The target is a bacterial DUF4160 domain-containing protein, and the binder is an antibody Fv made of a VH and a VL domain.

Target: MPFELKIPPPWRSQGWKVKVRDRERVEPPHVTILHKTTAWRLELRGGEFLDREPDPGRVPHQVIDWVRQNIEVFRSNWDRMYPENPLASRRPDCEDDESQEK
Starting design: VH: EVKLVESGGGLVKPGGSLKLSCAASGFTFSSYWMSWVRQTPEKRLEWVATINADGSSQYSLDSVKGRFTFFRDNARNTLYLQMSSLRSEDTAMYFCSRDNVEVGLDYWGQGTLVTVSS VL: DVLMTQTPLSLPVGLGDQASISCRSSQSIEDDDGDNFLEWYLQKPGQSPKLLIYKASNRYSGVPDRFSGSGSGTDFTLKISRVEAEDLGVYYCFQDFDYPETFGGGTKLEIK

Co-folded model of the target and the binder:
């Protein structure tokens, strides 16, 4: 039901988990990094943390890197699990022909 | 077809050095963790080291720390094991393997033999 | 370190018989979701090891259904329901729950 890609051993045996949860209310698309009772949300479009609390600095850098290296797997499974809120439904970056900026 | 080919094994005296290579093809090498596993003459299998996808982290047996260096060149699809201060107990067939975190060591090379003998 | 103890060391069987191989870990390799990080590998004579079973009970792609894995926590079993000549070799259990990752000592399957 939830999608999980099992994190490798030094964090696996320490109880670190990364899941696309099956009851997320939504916006924006994200994965959840879990350790014991603490959860962090990392959004799937840019790979950045959604929340300031709990402090993202508590997550080992290697766990964050591992999530980002596997982000396409989490993106695909988000779209499968949330067909009414897929990544493709977010606003695309728009550039019109007259834009001189950004 | 996933393919892994080890090379660089040979006969070396105790205290010597040797560099092993593992050439990878048939998959996106830079997306996978890779492992080195060795098999002793007694046919015991021993995990030696694992390196993450971009090579920024390595994990290894304590007995090889400080003697073995693990690295990868994702541009060349090649995994490396630099061995130094070799001991007789390092004598083994050295395999590289693709480390698929969902399943395990799902593809292995043929191995390259390292013999450490005086 | 997690010690993996395999029994028996050698297992002679007749073709068509059932074979059963035991693997015991010195500490639990089960996570709090109930996944057991135990794999079984077969090394046929002159070949590299090949993955058979992962997470204690899941057959890897292309593995015949006569192979089945079971167990949890510290006690694991590989069964071969009808041994064929192609099943000869050494079977290894392996845990990848904690570093250092560790193999069992192997069980040689022999046809009698």
């Amino acid at each position: 039901m939830p999608f999980e890609l099992k994190i490798p051993p030094p964090w696996r045996s320490q109880g670190w988990k990364v899941k696309v949860r099956d009851r997320e209310r939504v916006e924006p698309p994200h994965v959840t990094i879990l350790h014991k009772t603490t959860a962090w949300r990392l959004e799937l479009r840019g790979g950045e943390f959604l929340d300031r609390e709990p402090d993202p600095g508590r997550v080992p850098h290697q766990v964050i890197d591992w999530v980002r290296q596997n982000i396409e797997v989490f993106r695909s499974n988000w779209d499968r699990m949330y067909p009414e809120n897929p990544l493709a439904s977010r606003r695309p970056d728009c550039e019109d022909d007259e834009s001189q900026e950004k | 077809e996933v393919k892994l080919v080890e090379s660089g094994g040979g006969l070396v005296k105790p205290g010597g050095s040797l560099k092993l290579s593992c050439a990878a093809s048939g998959f996106t090498f830079s997306s996978y963790w890779m492992s080195w596993v060795r098999q002793t003459p007694e046919k015991r299998l021993e995990w030696v080291a694992t390196i993450n996808a971009d090579g920024s982290s390595q994990y290894s047996l304590d007995s090889v720390k400080g003697r073995f260096t693990f690295f990868r060149d994702n541009a060349r699809n090649t995994l490396y094991l630099q061995m130094s201060s070799l001991r007789s107990e390092d004598t083994a067939m050295y395999f590289c393997s693709r480390d698929n975190v969902e399943v395990g060591l799902d593809y292995w090379g043929q191995g390259t033999l390292v013999t450490v003998s005086s | 370190d997690v010690l993996m103890t395999q029994t028996p060391l050698s297992l002679p069987v007749g073709l068509g018989d059932q074979a059963s191989i035991s693997c015991r870990s010195s500490q639990s390799i089960e996570d709090d979701d109930g996944d057991n990080f135990l794999e079984w590998y077969l090394q046929k004579p002159g070949q590299s090891p090949k993955l058979l079973i992962y997470k204690a009970s899941n057959r890897y792609s292309g593995v015949p259904d006569r192979f089945s894995g079971s167990g949890s926590g510290t006690d694991f079993t590989l069964k071969i329901s009808r041994v064929e000549a192609e099943d000869l070799g050494v079977y290894y259990c392996f845990q990848d729950f904690d570093y250092p990752e560790t193999f069992g000592g192997g069980t040689k399957l022999e046809i009698k």

Every structure and every verdict on binding below comes from computed models; nothing here has been measured. Residues are counted sequentially along each chain.

Trial 1 makes the change Phe97→Glu in VL. This residue sits in CDR-L3, where its ring lies against Arg12 and Ser13 of the target. On charge alone, a glutamate beside an arginine might look attractive. The change is nevertheless predicted to diminish binding by a large margin, and the starting design remains the current lead. The model no longer settles on a trustworthy placement, so no new contacts can be read for Glu97. The likely loss is the broad aromatic surface, which a small charged side chain cannot replace.

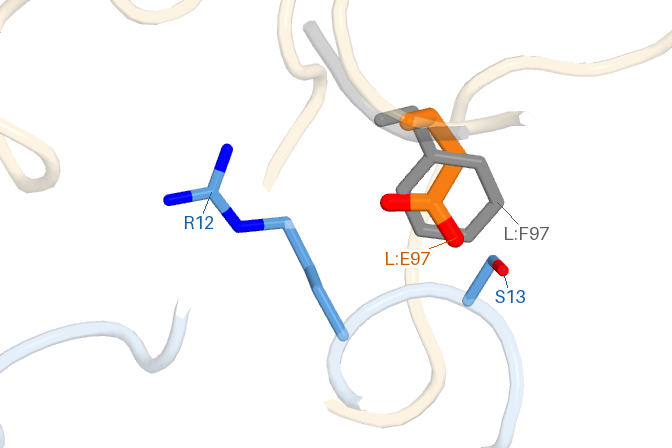
VL Phe97→Glu, with the old side chain in gray, the new one in orange and target residues Arg12 and Ser13 in blue, the variant laid onto the earlier design's pose. Dashes in these pictures mark polar contacts in a single prediction; a bond that most other predictions lack is treated as absent in the text.

Trial 2 turns to the far end of the same loop, with the change Tyr99→Ile in VL. Tyr99 rests on two neighbouring prolines of the target, Pro9 and Pro10. The modelled interaction stays about as strong as before, which is no reason to replace the current lead, and Tyr99 is kept. Ile99 covers the same two prolines. Both side chains offer nonpolar surface to a nonpolar patch, which probably explains why the swap matters so little.

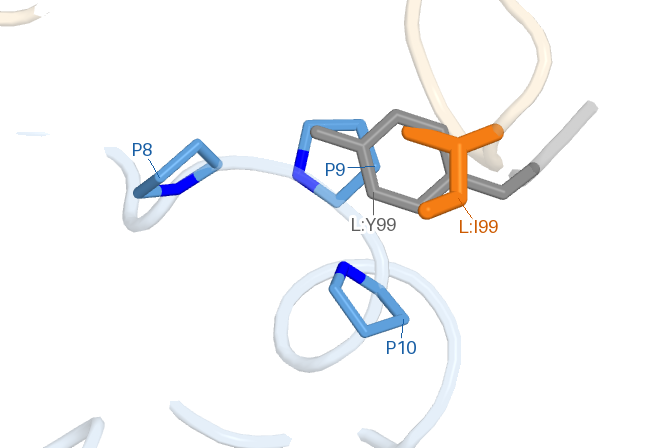
VL Tyr99→Ile beside target residues Pro8, Pro9 and Pro10.

Trial 3 moves to CDR-L1 and the change Asp32→Lys in VL. Asp32 lies in a run of acidic residues and only grazes the target's Lys17. With lysine there, the modelled interaction gets weaker, and the current lead stands. Lys32 finds no lasting partner on the target. Around it, VL Asp31, Asp33 and Asp35 all lose their salt bridges with the target's Lys6. VL Glu39 picks up a salt bridge to that lysine, and VH Val101 and Val103 gain hydrogen bonds with it, but these do not make up the difference. A positive charge placed near target lysines is probably repelled.

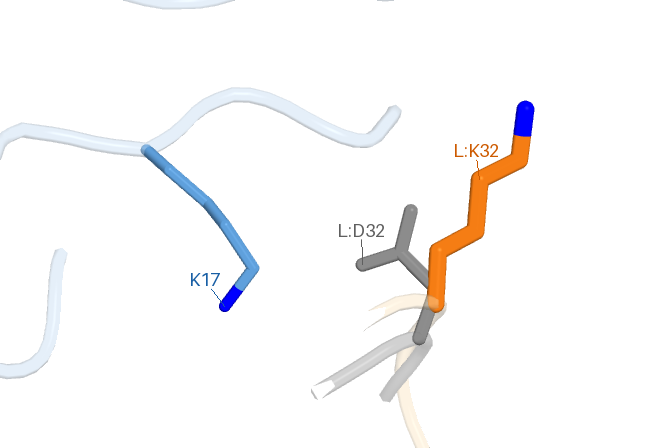
VL Asp32→Lys beside target residue Lys17.

Trial 4 crosses to the heavy chain, with the change Glu102→Tyr in VH. Glu102 is in CDR-H3 and lies against the target's Leu5, using the carbon part of its side chain rather than its charge. The predicted binding hardly moves, so the current lead keeps Glu102. Tyr102 makes the same contact with Leu5. As the contact is unchanged, it is no surprise that the prediction is too.

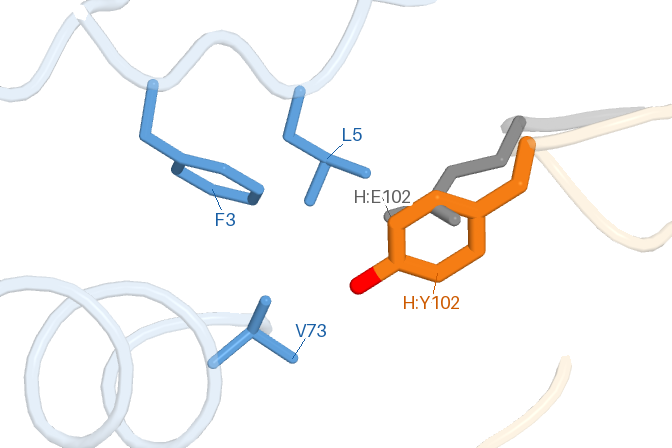
VH Glu102→Tyr beside target residues Phe3, Leu5 and Val73.

Trial 5 makes the change Trp33→Met in VH. Trp33 belongs to CDR-H1 and covers Pro8 and Trp66 of the target with its large ring system. The smaller methionine is predicted to boost binding, and the design carrying Met33 becomes the current lead. Met33 still touches Pro8 but gives up Trp66. Meanwhile VH Tyr59 adds a hydrogen bond to the backbone of the target's Pro9 and packs against that residue as well. There are costs: VL Asp33 loses its salt bridge with Lys19, and VL Tyr99 loses its contact with Pro9. One plausible reading is that a slimmer nonpolar side chain at position 33 lets Tyr59 sit better.

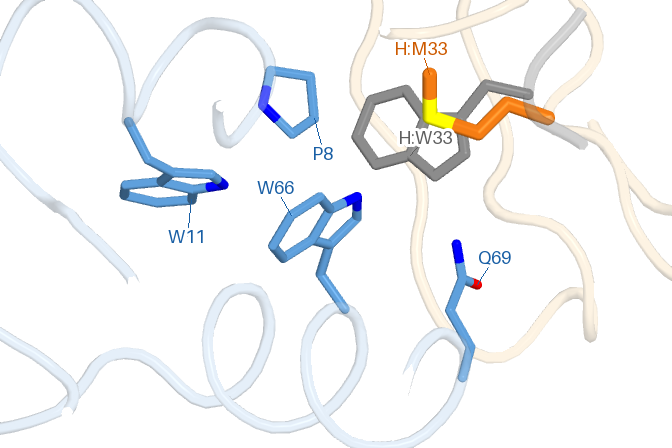
VH Trp33→Met beside target residues Pro8, Trp11, Trp66 and Gln69.

Trial 6, built on the Met33 design, returns to CDR-L3 with the change Phe97→Leu in VL. Phe97 is still in contact with Arg12 and Ser13 of the target. Unlike glutamate, leucine is nonpolar, so this asks whether greasiness alone is enough. It appears not to be: the modelled interaction gets much weaker, and the current lead is unchanged. Once more the prediction offers no dependable pose, leaving Leu97 without contacts to interpret. Since the polar and the nonpolar replacement both fail, the ring itself is probably what counts.

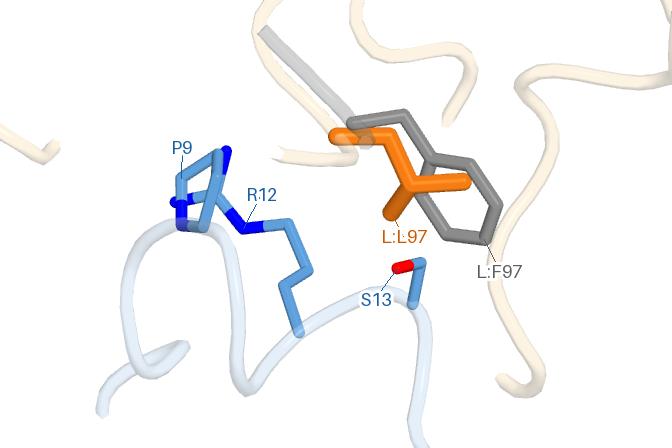
VL Phe97→Leu beside target residues Pro9, Arg12 and Ser13, the variant laid onto the earlier design's pose.

Trial 7 makes the change Asp35→Ile in VL. Asp35, in CDR-L1, forms a salt bridge with the target's Lys6. Replacing it is predicted to diminish binding, and the current lead holds. Ile35 only skims Glu4, and the whole binder settles differently on the target. In this new pose VH Met33 reaches Trp66 and Asn70, and the backbone of VH Ala53 hydrogen-bonds to Asn70. In exchange, VH Tyr59 loses its hydrogen bond to the backbone of Pro9, Val101 leaves Pro8, and Glu102 leaves Leu5. An uncharged side chain cannot pair with a lysine, which is likely to be at least part of the cost.

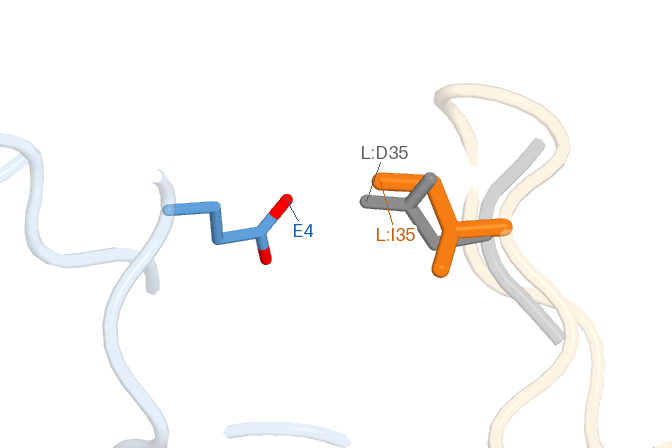
VL Asp35→Ile beside target residue Glu4, the old binder laid onto the new pose.

Trial 8 makes the change Tyr59→Ile in VH. In the current lead this CDR-H2 tyrosine packs on Pro9 and Pro10 of the target and hydrogen-bonds to the backbone of Pro9. Without it, the modelled interaction gets far weaker, so Tyr59 stays. Ile59 makes only slight contact with Pro10, and the pose shifts. VL Asp33 regains a salt bridge with Lys19, but VH Val101 drops away from Pro8. Isoleucine has neither the ring nor the hydroxyl of tyrosine, and either loss could contribute.

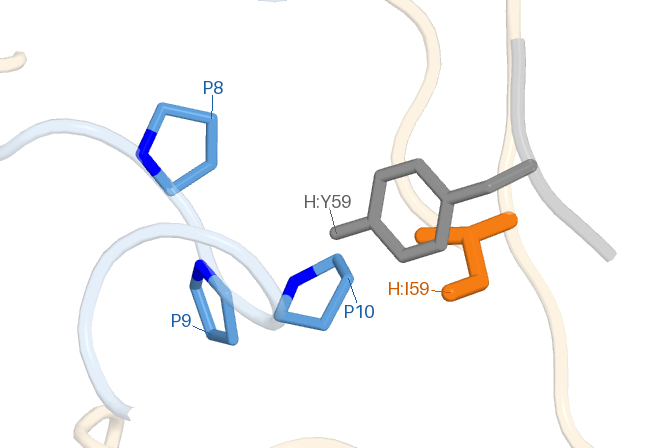
VH Tyr59→Ile beside target residues Pro8, Pro9 and Pro10.

Trial 9 tests the same position with a differently shaped nonpolar side chain, in the change Tyr59→Leu in VH. The residue being replaced is the same tyrosine, with its proline contacts and its hydrogen bond to the backbone of Pro9. Leucine, too, is predicted to diminish binding severely, and the current lead goes on unaltered. This time the model cannot place the binder with any confidence, so Leu59 has no contacts to report. As with isoleucine, what is missing is an aromatic ring with a polar tip.

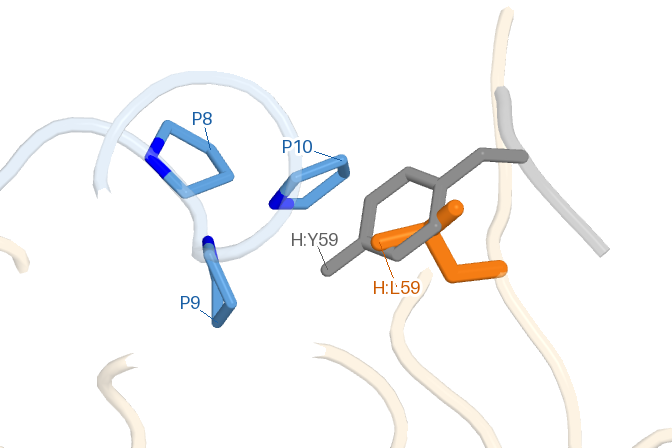
VH Tyr59→Leu beside target residues Pro8, Pro9 and Pro10.

Trial 10 goes back to CDR-L1 with the change Asp35→Val in VL. As before, Asp35 starts out in a salt bridge with the target's Lys6. The modelled interaction gets much weaker, a larger drop than isoleucine gave, and Asp35 is retained. Val35 has no stable contact with the target. VL Asp31 also loses its salt bridge with Lys6 and ends up near Glu4, a residue of like charge. On the heavy chain, Val101 trades Pro8 for Leu5, while Tyr59 gains Pro8 but loses its hydrogen bond to Pro9. Losing the negative charge at position 35 is the likely common thread with isoleucine; why valine fares worse is not clear from the contacts.

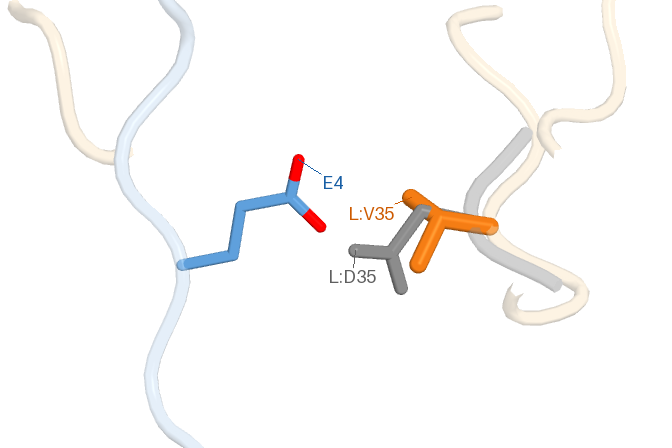
VL Asp35→Val beside target residue Glu4, the old binder laid onto the new pose.

Trial 11 makes the change Asp32→Trp in VL. In the current lead Asp32 does little more than brush Lys17, so there may seem to be room for something larger. Yet tryptophan is predicted to diminish binding greatly, and the lead is not replaced. Trp32 is far from idle: it packs on Gly15, Lys17 and Lys36 and hydrogen-bonds to the backbone of Gly15. But the pose shifts, and VH Tyr59 loses its contacts with Pro9 and Pro10 along with its hydrogen bond. New contacts from VH Asn52, Ala53 and Ser57 to Asn70 and Gln69 do not rescue the prediction. The bulky ring probably earns its own contacts at the expense of better ones elsewhere.

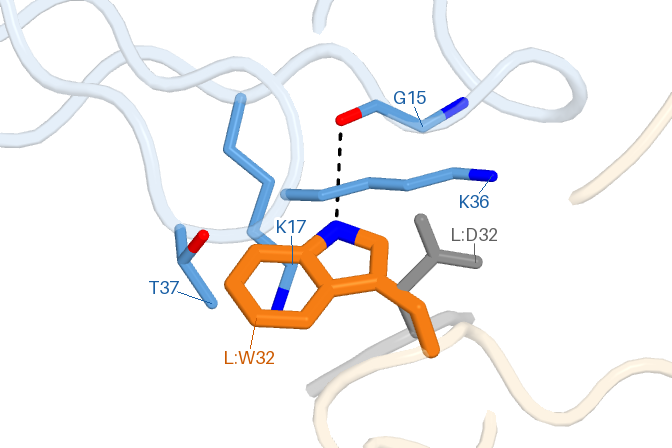
VL Asp32→Trp beside target residues Gly15, Lys17, Lys36 and Thr37, the old binder laid onto the new pose.

Trial 12 makes the change Asp33→Tyr in VL. Asp33 forms salt bridges with Lys6 and Lys17 of the target, although it also lies close to the like-charged Glu4. The modelled interaction gets far weaker with tyrosine, and the current lead keeps its aspartate. No reliable pose emerges, so the fate of Tyr33 cannot be traced. A neutral side chain cannot form those salt bridges, and their loss seems to outweigh any relief from Glu4.

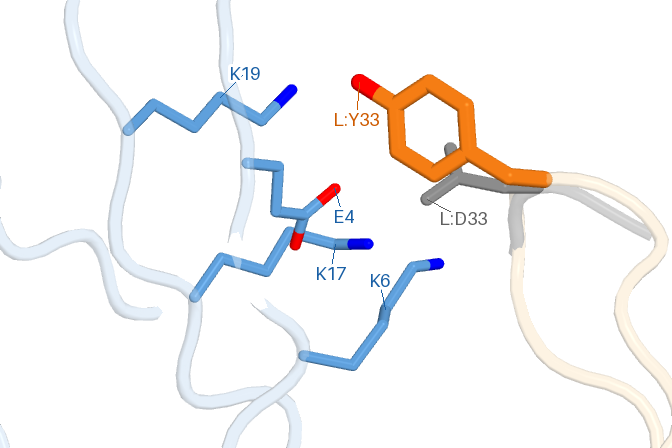
VL Asp33→Tyr beside target residues Glu4, Lys6, Lys17 and Lys19, the variant laid onto the earlier design's pose.

Trial 13 makes the change Glu102→Leu in VH. Glu102 still lies against Leu5 of the target, and a nonpolar side chain might be expected to do that job better. The modelled interaction gets weaker instead, and the current lead stays in place. Leu102 does touch more of the target, reaching Phe3 and Val73 as well as Leu5. Elsewhere, however, VH Tyr59 loses its hydrogen bond to the backbone of Pro9, and VL Asp31 loses its salt bridge with Lys6. These losses may matter, but the contacts alone do not settle why the result is worse.

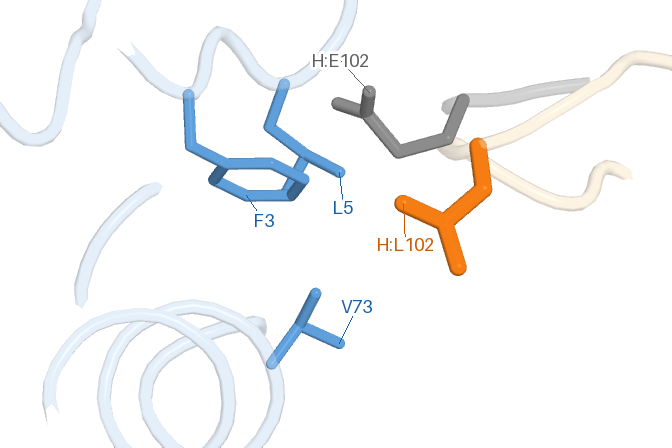
VH Glu102→Leu beside target residues Phe3, Leu5 and Val73, the old binder laid onto the new pose.

Trial 14 makes the change Asn52→Phe in VH. Asn52 is in CDR-H2 and touches only Gln69 of the target. Phenylalanine is predicted to boost binding, and the design with both Met33 and Phe52 becomes the current lead. Phe52 keeps Gln69 and adds Pro8, Trp11 and Trp66. VH Tyr59 now also packs on Pro8 and Trp11, and VH Val101 on Leu5. A large aromatic ring probably suits this proline- and tryptophan-rich surface better than a small polar side chain.

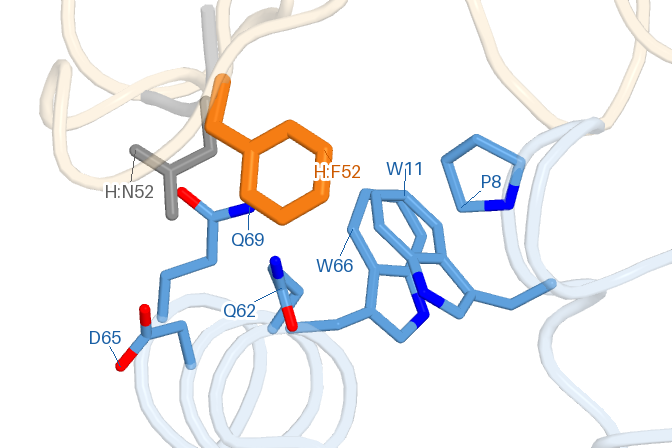
VH Asn52→Phe beside target residues Pro8, Trp11, Gln62, Asp65, Trp66 and Gln69.

Trial 15 makes the change Val101→Tyr in VH. In the current lead this CDR-H3 valine packs on Leu5, Pro8 and Trp66 of the target, and its backbone hydrogen-bonds to Arg12. Tyrosine is predicted to diminish binding drastically, so Val101 stays. The model finds no convincing placement for the variant. Tyrosine is much larger than valine, and a position already touching three target side chains may have no room for it.

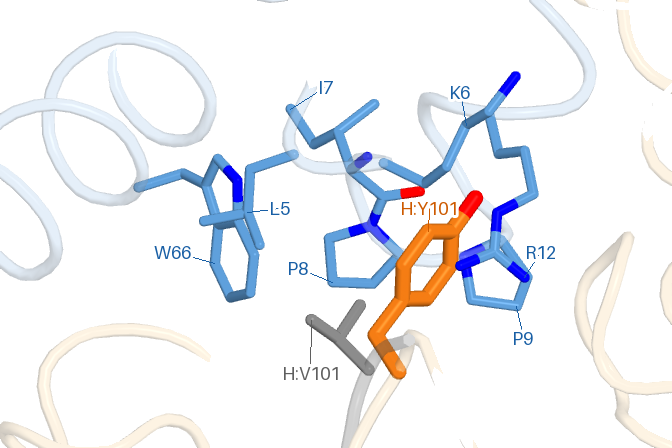
VH Val101→Tyr beside target residues Leu5, Lys6, Ile7, Pro8, Pro9, Arg12 and Trp66, the variant laid onto the earlier design's pose.

The best design is therefore the start with two changes in VH, Trp33→Met and Asn52→Phe. It is predicted to bind far better than the start, though its modelled interface earns only moderate confidence.

Final design: VH: EVKLVESGGGLVKPGGSLKLSCAASGFTFSSYMMSWVRQTPEKRLEWVATIFADGSSQYSLDSVKGRFTFFRDNARNTLYLQMSSLRSEDTAMYFCSRDNVEVGLDYWGQGTLVTVSS VL: DVLMTQTPLSLPVGLGDQASISCRSSQSIEDDDGDNFLEWYLQKPGQSPKLLIYKASNRYSGVPDRFSGSGSGTDFTLKISRVEAEDLGVYYCFQDFDYPETFGGGTKLEIK

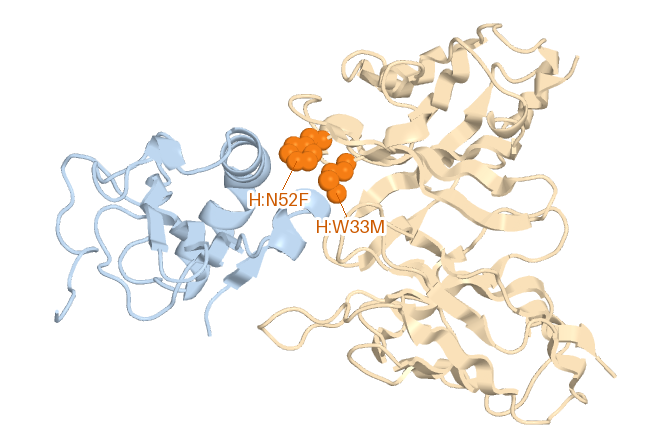
The whole final complex, with the target in pale blue, the binder in pale orange and the side chains that differ from the start as orange spheres.

What the predictions favor for this target is a binder with two kinds of surface. Against the prolines and tryptophans around Pro8, Pro10, Trp11 and Trp66, the heavy chain does best with nonpolar and aromatic side chains of fitting size: Met33 rather than tryptophan, Phe52 rather than asparagine, Tyr59 rather than isoleucine or leucine, and a compact Val101 rather than tyrosine. Against Lys6 and Lys17, the light chain needs acidic side chains. Replacing Asp32, Asp33 or Asp35 weakens the prediction every time, whether the newcomer is positive, nonpolar or aromatic. VL Phe97, beside Arg12 and Ser13, should keep its ring.

Two positions look more forgiving. VL 99 accepts tyrosine or isoleucine, and VH 102 accepts glutamate or tyrosine but not leucine; both neutral swaps were tried only before Met33 and Phe52 were in place. The main things to avoid are positive or uncharged side chains in the acidic stretch of CDR-L1, extra bulk at VH 101, and judging a change by its own new contacts alone: Trp32 and Leu102 each gain contacts while the predicted binding falls.